# A helical minibinder against a DUF6046 domain-containing protein

The starting design is a 63-residue minibinder that lays its third helix across strands and loops of its target, a DUF6046 domain-containing protein from an unclassified Flammeovirga. All structures here are models, and all effects on binding are predicted from them rather than measured.

Target sequence: MKYNFNQHNAQSTATTQSIKQVAKKASQLQKIEVFTEELVDNLVFEASDGSERFEFVETPLIDPRRKKHFITTPINSGKHEVVELVNMKSWEIAFKGLFVDSEKHHYPQAMVRSLTAFFEKHKTVKAYHQRLSVLGISEIFLYDLSFTSVLGNNDSQQYALLARSIQSPEITLLEA

Starting binder: SAEELIAAARRMLEEGAPDEDLIAVAAQLYEYARRSGDDEERNQLEFVFFFVLHVLRRRRRQQ

This is the structural model for those sequences.
């Protein structure tokens, strides 16, 4: 018993130290503010006509990304280039999360059906979350919903929802 | 390795590790998932990451 207990503790201790060392490096690369925001602020979608709201019980990860569209024109016999910004592309946003019914320990069918029905019914929604608000994102177009299967995980469901930001009709740079 | 990280995270969850340790392992799970080139490995890393977040959120609601 002492022999087996000490051997088990030594292996567990070594593994724990390795994880702490790896985790320390990751924390220095830093998403601490992201994790804090994800734990505090809830994500809510509201249909553009106000007819329906969808509130995420557990906030997904929100990964916004934006690209520029530009044109490069060679001049002076190709010795120089002129780079002109054509426009800013809309934000692309990924919402990734997990549905868990931890009380009943079975597949979270109601959560999956609710998100699917909301996605199928509404094309554009108002999205409320601090991370989106900071970037000026208020209306989004939902265009892709996927559910990922992970072997051995039959009482939870991983999901990804993709969206693009849309501009208010009152603010259009191309209408000049 | 990703397999070792996943196993360690699962053990931490079973043993009731403190929030600081769970937050740290969640950050590492996320970074490994971003670098993974294998879909099955990435899906497993992301699953464990979200489960750690679920546990942290549940603890917060119970306080």
């Amino acid at each position: 018993m002492k022999y087996n207990f000490n051997q088990h503790n030594a292996q567990s201790t070594a593994t724990t130290q390795s994880i702490k060392q790896v985790a320390k490096k990751a924390s220095q690369l830093q998403k601490i503010e992201v994790f804090t925001e994800e734990l505090v602020d809830n994500l809510v979608f509201e249909a553009s006509d106000g007819s329906e709201r969808f509130e995420f019980v557990e906030t997904p990860l929100i990964d916004p990304r934006r690209k520029k569209h530009f044109i490069t024109t060679p001049i002076n016999s190709g010795k120089h280039e002129v780079v002109e910004l054509v426009n800013m592309k809309s934000w692309e946003i990924a919402f990734k999360g997990l549905f868990v019914d931890s009380e009943k320990h079975h597949y979270p069918q109601a959560m999956v059906r609710s998100l699917t029905a909301f996605f199928e019914k509404h094309k554009t929604v108002k999205a409320y979350h601090q991370r989106l608000s900071v970037l000026g994102i208020s209306e989004i177009f939902l265009y892709d919903l996927s559910f990922t299967s992970v072997l051995g995980n039959n009482d939870s469901q991983q999901y990804a929802l993709l969206a693009r930001s849309i501009q208010s009709p009152e603010i259009t740079l191309l209408e000049a | 390795s990703a397999e070792e990280l996943i196993a360690a995270a699962r053990r931490m969850l079973e043993e009731g590790a403190p929030d600081e340790d769970l937050i740290a392992v969640a950050a590492q799970l996320y970074e490994y998932a971003r670098r993974s080139g294998d879909d099955e490995e990435r899906n497993q890393l992301e699953f464990v990451f979200f489960f750690v977040l679920h546990v942290l959120r549940r603890r917060r609601r119970q306080q």

On binder helix 3, Phe47, Phe50 and Phe51 gather around target Leu98, while Phe49 rests on target Phe35 and Leu61. Polar contacts flank this hydrophobic center: binder Glu46 pairs with target Lys96, and binder His54, Arg57 and Arg61 meet target Glu58. The other two helices touch the target through alanines and Tyr30.

Each trial mutates the baseline, meaning the best design so far, and is compared with it.

## The aromatic center and its polar flanks

Trial 1 introduces F47Y/F51Y, and computed binding goes up. Both rings stay on target Leu98, while Tyr47 adds hydrogen bonds to target Asn153 and Ser156, and Tyr51 to target Asp155. The binder shifts as well. Tyrosine probably suits this spot because it can cover a hydrophobic patch and bond to its polar rim. The pair is carried forward as the new baseline.

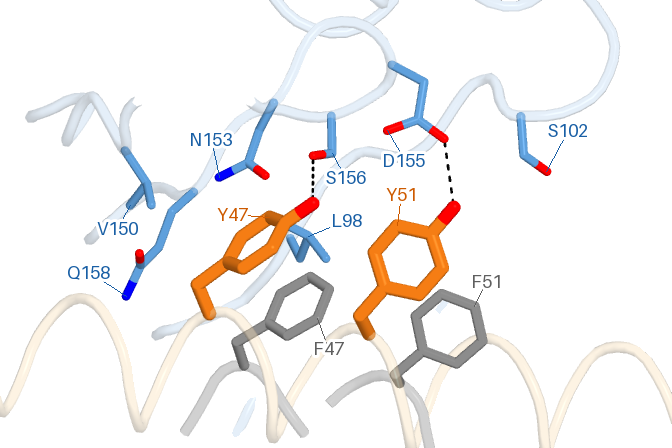
F47Y/F51Y, with old side chains in gray, new ones in orange, and target residues including Leu98, Asn153, Asp155 and Ser156 in blue. Here and below, any dashes link polar atoms that lie close in one sampled model; the text follows the consensus of the predictions, so the two can differ.

In trial 2, E31T/E46D/R57E is predicted to impair binding. The shorter Asp46 loses the salt bridge to target Lys96, and Glu57 gives up arginine's contacts with target Glu58 and Thr59 as the binder moves. Repulsion from Glu58 may contribute. Binder position 31 has no lasting contact in either form.

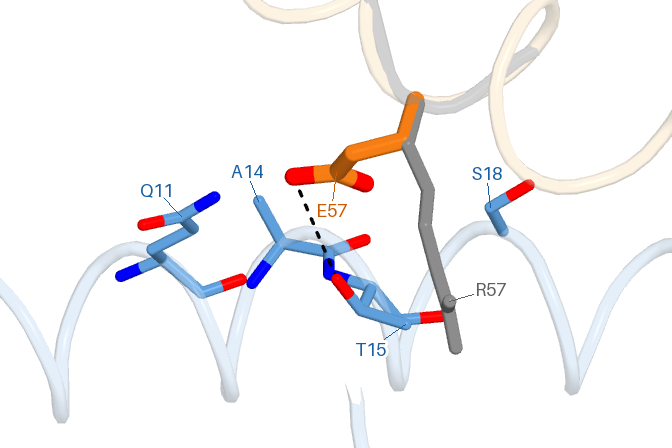
R57E, with the old binder overlaid on the new pose and target Gln11, Ala14, Thr15 and Ser18 drawn.

Trial 3, N43Q/R57Y/R61P, is inferior by the score. Gln43 still rests on target Thr148, and Tyr57 spreads onto target Glu38 and Leu39. However, Pro61 loses the salt bridge to target Glu58, and the repositioned binder loses the one to target Lys96. The added packing apparently cannot compensate, and proline may also fray the helix end.

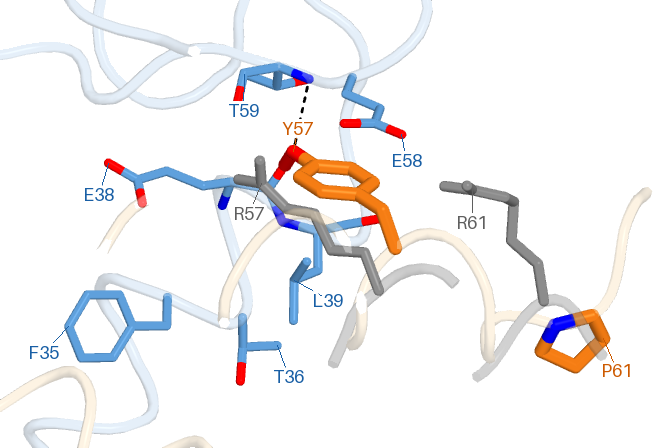
R57Y/R61P near target Glu38, Leu39, Glu58 and Thr59.

With Y47F/Y51M/H54R in trial 4, computed binding goes down. Phe47 and Met51 still cover target Leu98 but lack the tyrosines' hydrogen bonds, a likely cost given trial 1. Arg54 forms a salt bridge with target Glu58, but binder Arg57 and Arg61 lose their hold on that same residue.

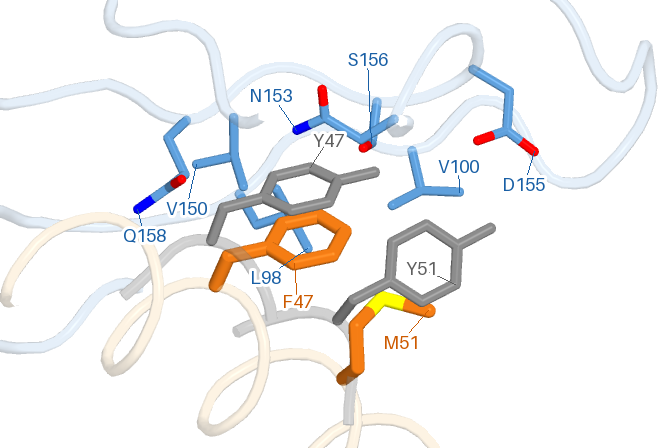
Y47F/Y51M among target Leu98, Val150, Asn153 and Asp155.

The Y30F/L56M/R57Y variant of trial 5 is predicted to bind more weakly. Phe30 leaves target Leu61, Met56 only grazes target Thr36, and Tyr57 bonds to the target backbone at Val57 instead of Thr59. Some of the cost may be indirect, since binder Glu46 and Tyr51 lose their bonds to target Lys96 and Asp155, respectively.

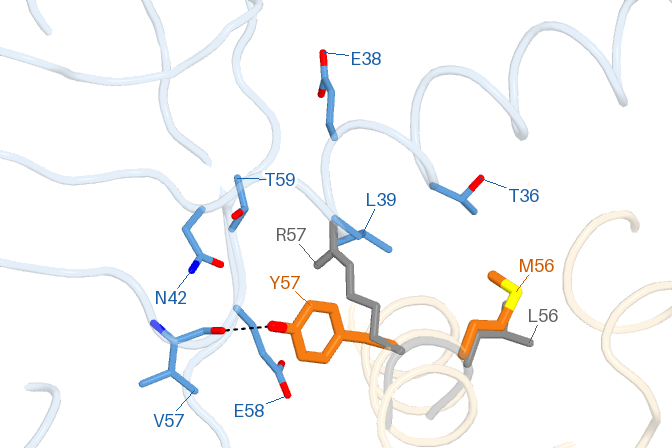
L56M/R57Y beside target Thr36, Leu39, Val57 and Glu58.

Trial 6 makes Y47D/L56H, which is predicted to impair binding. Asp47 keeps a hydrogen bond to target Asn153 but no longer reaches target Leu98 or Ser156. The binder resettles, with His56 bonding to target Glu37. A polar group alone seems a poor substitute for the ring at position 47.

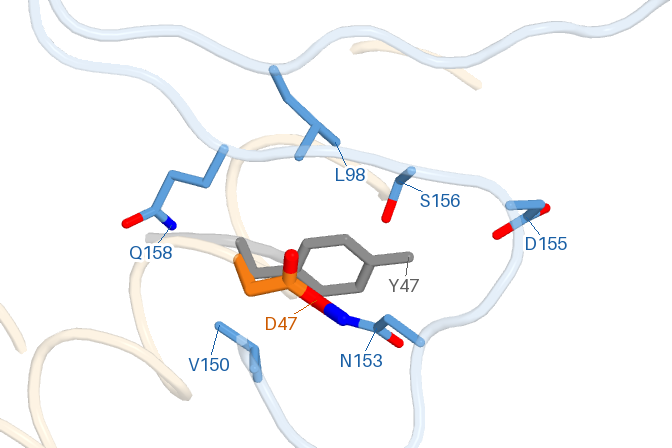
Y47D facing target Leu98, Val150, Asn153 and Ser156.

## The strand surface and the Glu58 loop

Trial 7 tests F50Y/L56M, and computed binding goes down. Binder Phe50 lies over target Leu61, Lys96, Gly97 and Leu98; in an altered pose, Tyr50 trades Leu61 for target Gln158. Met56 makes no persistent contact. The added hydroxyl finds no hydrogen bond to the target and may crowd the site.

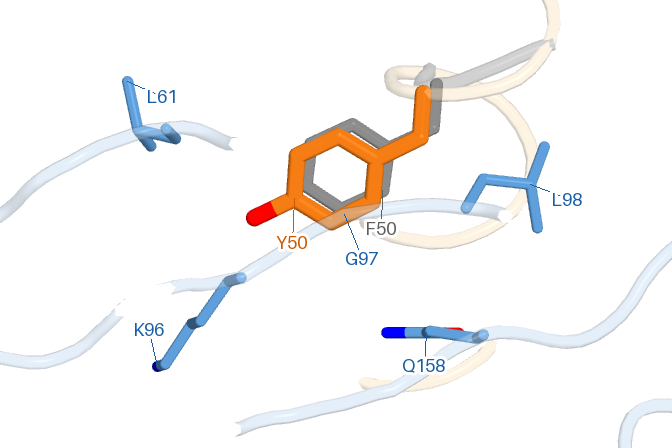
F50Y over target Leu61, Lys96, Gly97, Leu98 and Gln158.

In trial 8, I23Y/H54Y is inferior by the score. Tyr23 touches target Ile32 as isoleucine does, and Tyr54 hydrogen-bonds to target Ser102 instead of Glu58. The binder moves and its Arg57 releases the backbone of target Thr59, suggesting that the larger ring disturbs the fit against this loop.

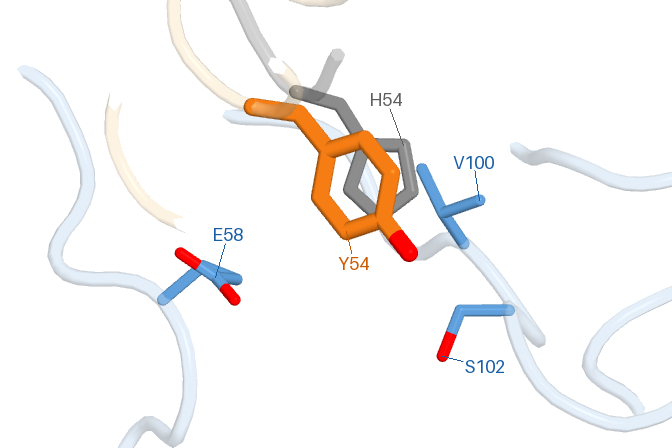
H54Y beside target Glu58, Val100 and Ser102.

Trial 9 combines F49D/H54Q, and computed binding goes down sharply. In the baseline, Phe49 covers target Leu61 and His54 engages target Glu58 and Val100. The variant cannot be placed reliably, so its contacts offer no explanation. A charge beside Leu61 and the loss of histidine are both plausible causes.

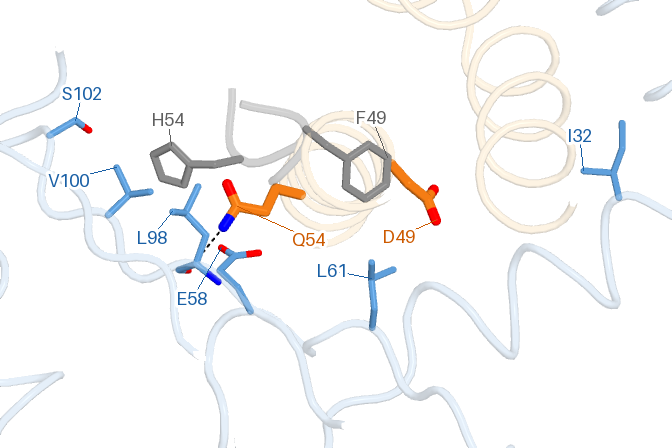
F49D/H54Q with target Glu58, Leu61 and Val100.

The E31W/F50W mutations of trial 10 are predicted to impair binding. Trp31 finds no stable partner. Trp50 keeps phenylalanine's contacts and adds target Pro60, but the binder is displaced and its Glu46 loses the salt bridge to target Lys96. As with tyrosine, extra bulk at position 50 may be hard to accommodate.

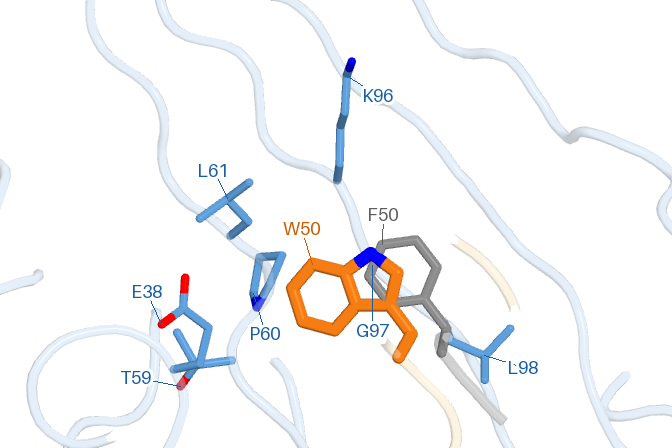
F50W against target Pro60, Leu61, Lys96, Gly97 and Leu98.

## Around target Leu61 and Lys96

Trial 11, Y30I/F49G/L53H, leaves computed binding about the same. Gly49 gives up target Leu61, but Ile30 covers it and target Phe35, while His53 settles against target Phe35 and Leu39. In the new pose, binder Arg34 pairs with target Asp63, while hydrogen bonds to target Asp155 and Thr59 disappear. Gains and losses appear to cancel, and the baseline stays.

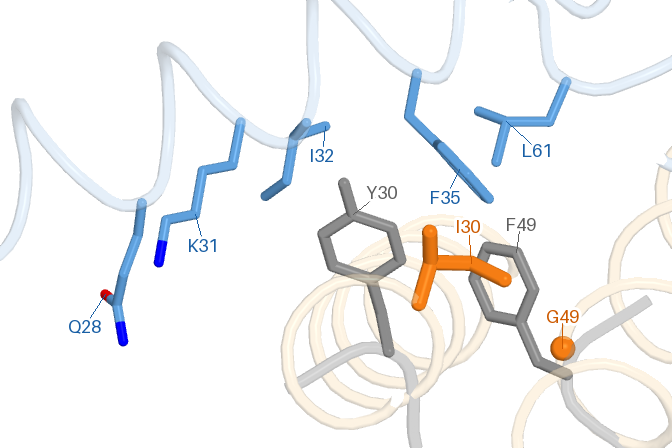
Y30I/F49G near target Ile32, Phe35 and Leu61.

With E31Q/E46K, the trial 12 design is predicted to bind more weakly. Gln31 has no regular contact, while Lys46 replaces the salt bridge to target Lys96 with two neighboring positive charges. The shifted binder gains hydrogen bonds to the backbone of target Leu151, but the charge reversal probably outweighs them.

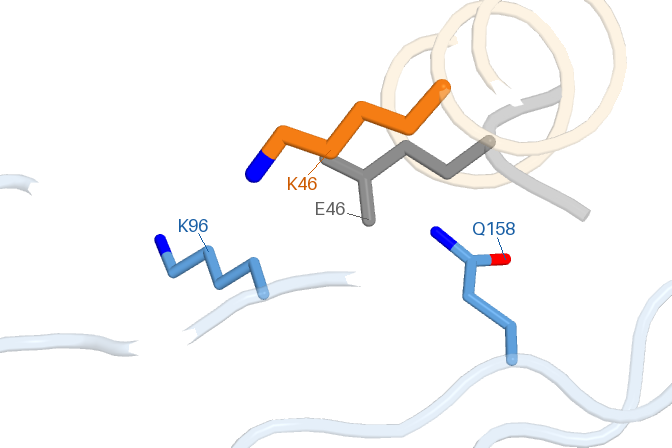
E46K next to target Lys96 and Gln158.

Trial 13 brings A27Y/E31Q/E46P and is inferior by the score. The pose changes, Tyr27 loses alanine's contact with target Ile32, and Gln31 again goes unpartnered. Pro46 cannot pair with target Lys96 and, lacking a backbone amide hydrogen, may distort helix 3.

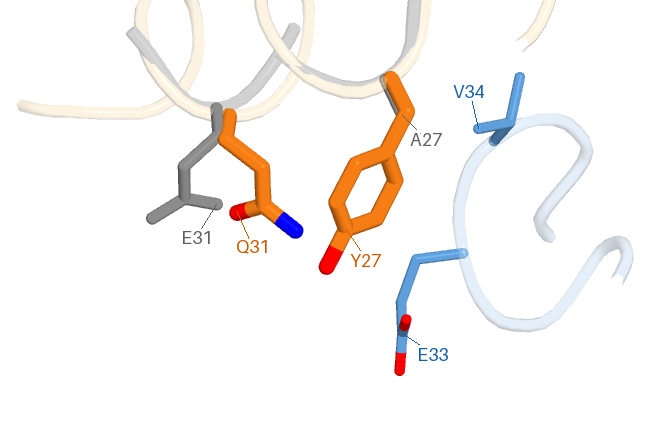
A27Y/E31Q, with the old binder overlaid on the new pose and target Glu33 and Val34 drawn.

## The loops along binder helix 3

Under Y47Q/R57N in trial 14, computed binding goes down. Gln47 hydrogen-bonds to target Gln158 and the Ser149 backbone but, like aspartate, leaves target Leu98. Asn57 only brushes target Thr36 and Glu58 and loses the Thr59 bond. Both replacements seem too small to do the work of the side chains they replace.

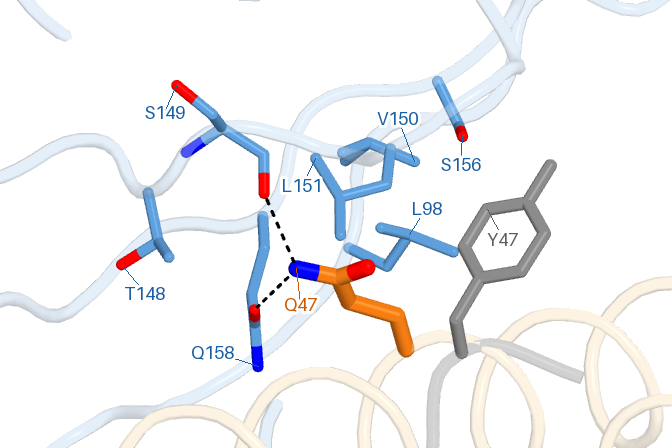
Y47Q among target Leu98, Ser149, Val150 and Gln158.

Trial 15, R10I/H54N, is predicted to impair binding severely. Ile10 gains a contact with target Phe5 as the binder shifts, but Asn54 scarcely reaches target Glu58 and Val100 and loses histidine's hydrogen bond. Together with trial 9, this suggests that an amide replaces the imidazole ring poorly, although neither trial isolates position 54.

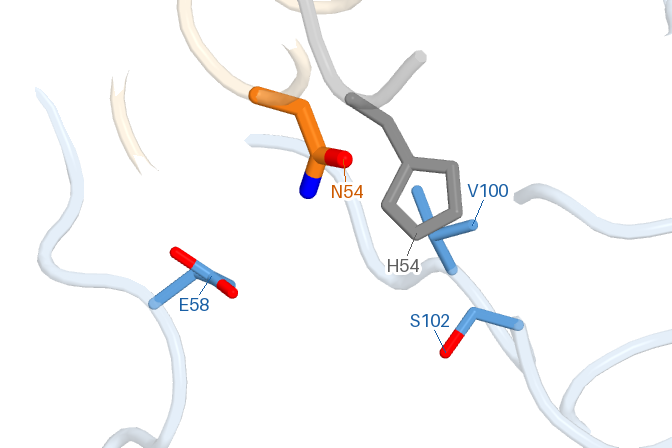
H54N with target Glu58, Val100 and Ser102.

In trial 16, H54Y/R60K/R61Q is predicted to bind more weakly. Tyr54 again moves its hydrogen bond to target Ser102, the pose changes, and binder Arg57 again releases target Thr59. Lys60 remains marginal, while Gln61 drops a salt bridge to target Glu58. A looser grip on this loop is the likely cause.

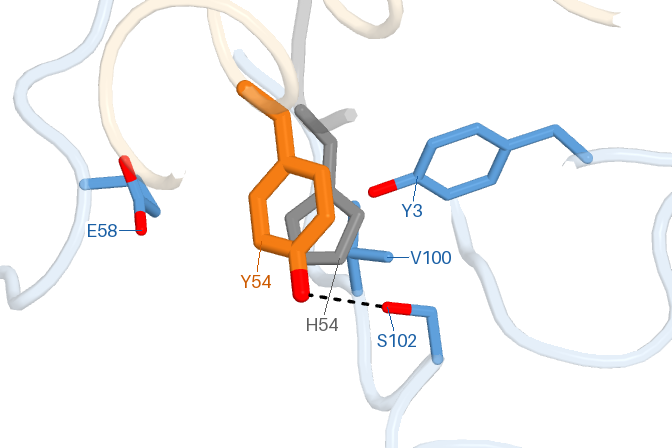
H54Y with target Tyr3, Glu58, Val100 and Ser102.

## The middle of helix 3 and the supporting helices

Trial 17, F50Y/R57K/R60P, is far inferior by the score. The mutations affect residues that touch target Gly97 and Leu98, hold target Thr59, and skim target Thr36. No dependable pose emerges to show what replaces those contacts. Proline may disrupt the helix, adding to a possible cost from Tyr50.

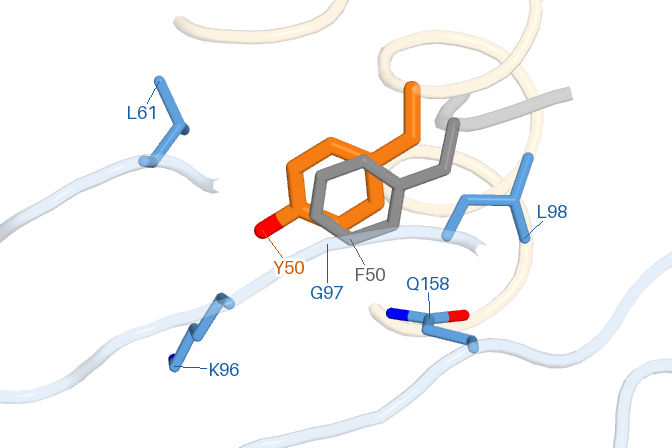
F50Y with target Leu61, Lys96, Gly97 and Leu98.

Trial 18, Q28I/F50L/L53R, is predicted to bind much more tightly. Unlike glutamine, Ile28 nestles against Ile19 and Val22 on a target helix. The smaller Leu50 keeps only target Gly97 and Leu98. Arg53 lies on target Phe35, which leucine merely grazes, and hydrogen-bonds to the target Thr59 backbone.

The binder shifts, so that its Arg10 bonds to the backbone of target Leu151 and its Asn43 gains a backbone hydrogen bond with target Gln158. Meanwhile, binder Arg57 loses its Thr59 bond and binder Arg61 its salt bridge. New hydrophobic packing and a less crowded center plausibly explain the gain, but no single mutation can be credited. All three enter the baseline.

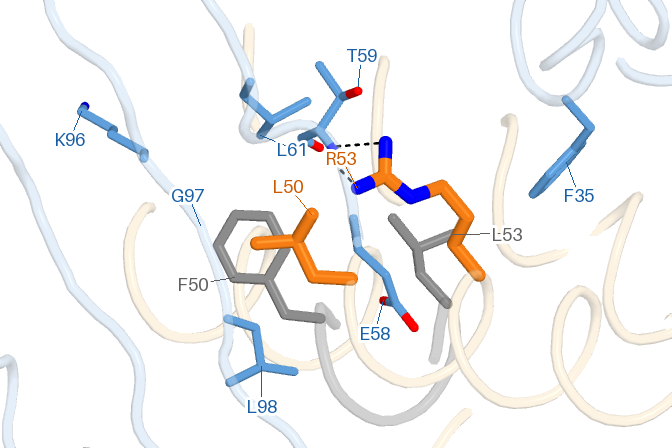
F50L/L53R against target Phe35, Thr59, Gly97 and Leu98.

Trial 19 adds R10M/V25I, and computed binding is essentially unchanged. Met10 loses the backbone bond to target Leu151, Ile25 gains packing against target Ile19, and the binder's tyrosines rearrange their contacts around target Asn153. The exchange appears even, and the mutations are not kept.

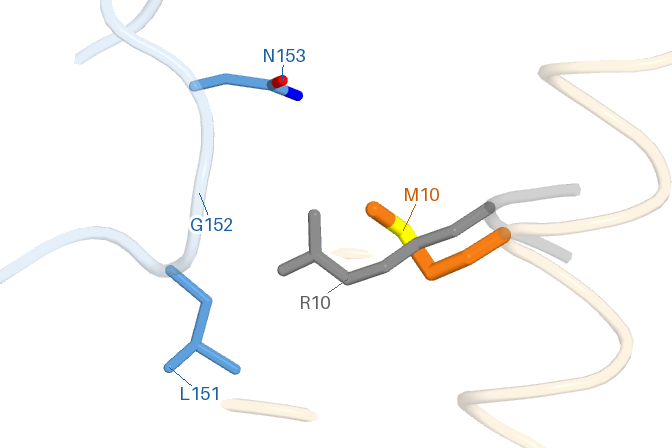
R10M near target Leu151, Gly152 and Asn153.

## What the target wants from a binder

The best design comes from trial 18. It carries Q28I/F47Y/F50L/F51Y/L53R and is predicted to bind far more tightly than the start, with a confidently modelled interface.

Final binder: SAEELIAAARRMLEEGAPDEDLIAVAAILYEYARRSGDDEERNQLEYVFLYVRHVLRRRRRQQ

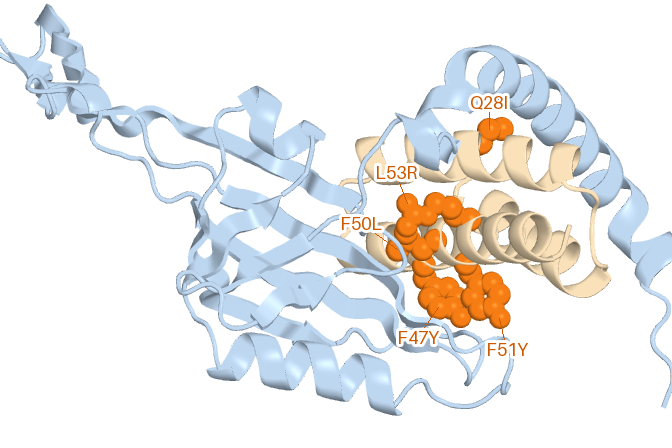
The final complex, with the target in pale blue, the binder in pale orange, and side chains that differ from the start as orange spheres.

The predictions favor a helix 3 that covers target Leu98 and bonds to the polar residues around it. Tyrosines at binder positions 47 and 51 do both, reaching target Asn153, Asp155 and Ser156. They also favor, as a group, a compact leucine at binder position 50, an arginine at 53 for target Phe35 and Thr59, and an isoleucine at 28 for target Ile19 and Val22. On the flanks, the models prefer binder Glu46 opposite target Lys96, His54 against target Glu58 and Val100, and Arg57 along the Glu58 loop. Binder positions 10 and 49 seem more tolerant when other contacts compensate.

Because the mutations come in groups, each preference is an inference. With that caution, the predictions argue against larger rings at binder position 50, ringless residues at 47, a shortened or reversed charge at 46, replacing His54 or Arg57, and proline in helix 3.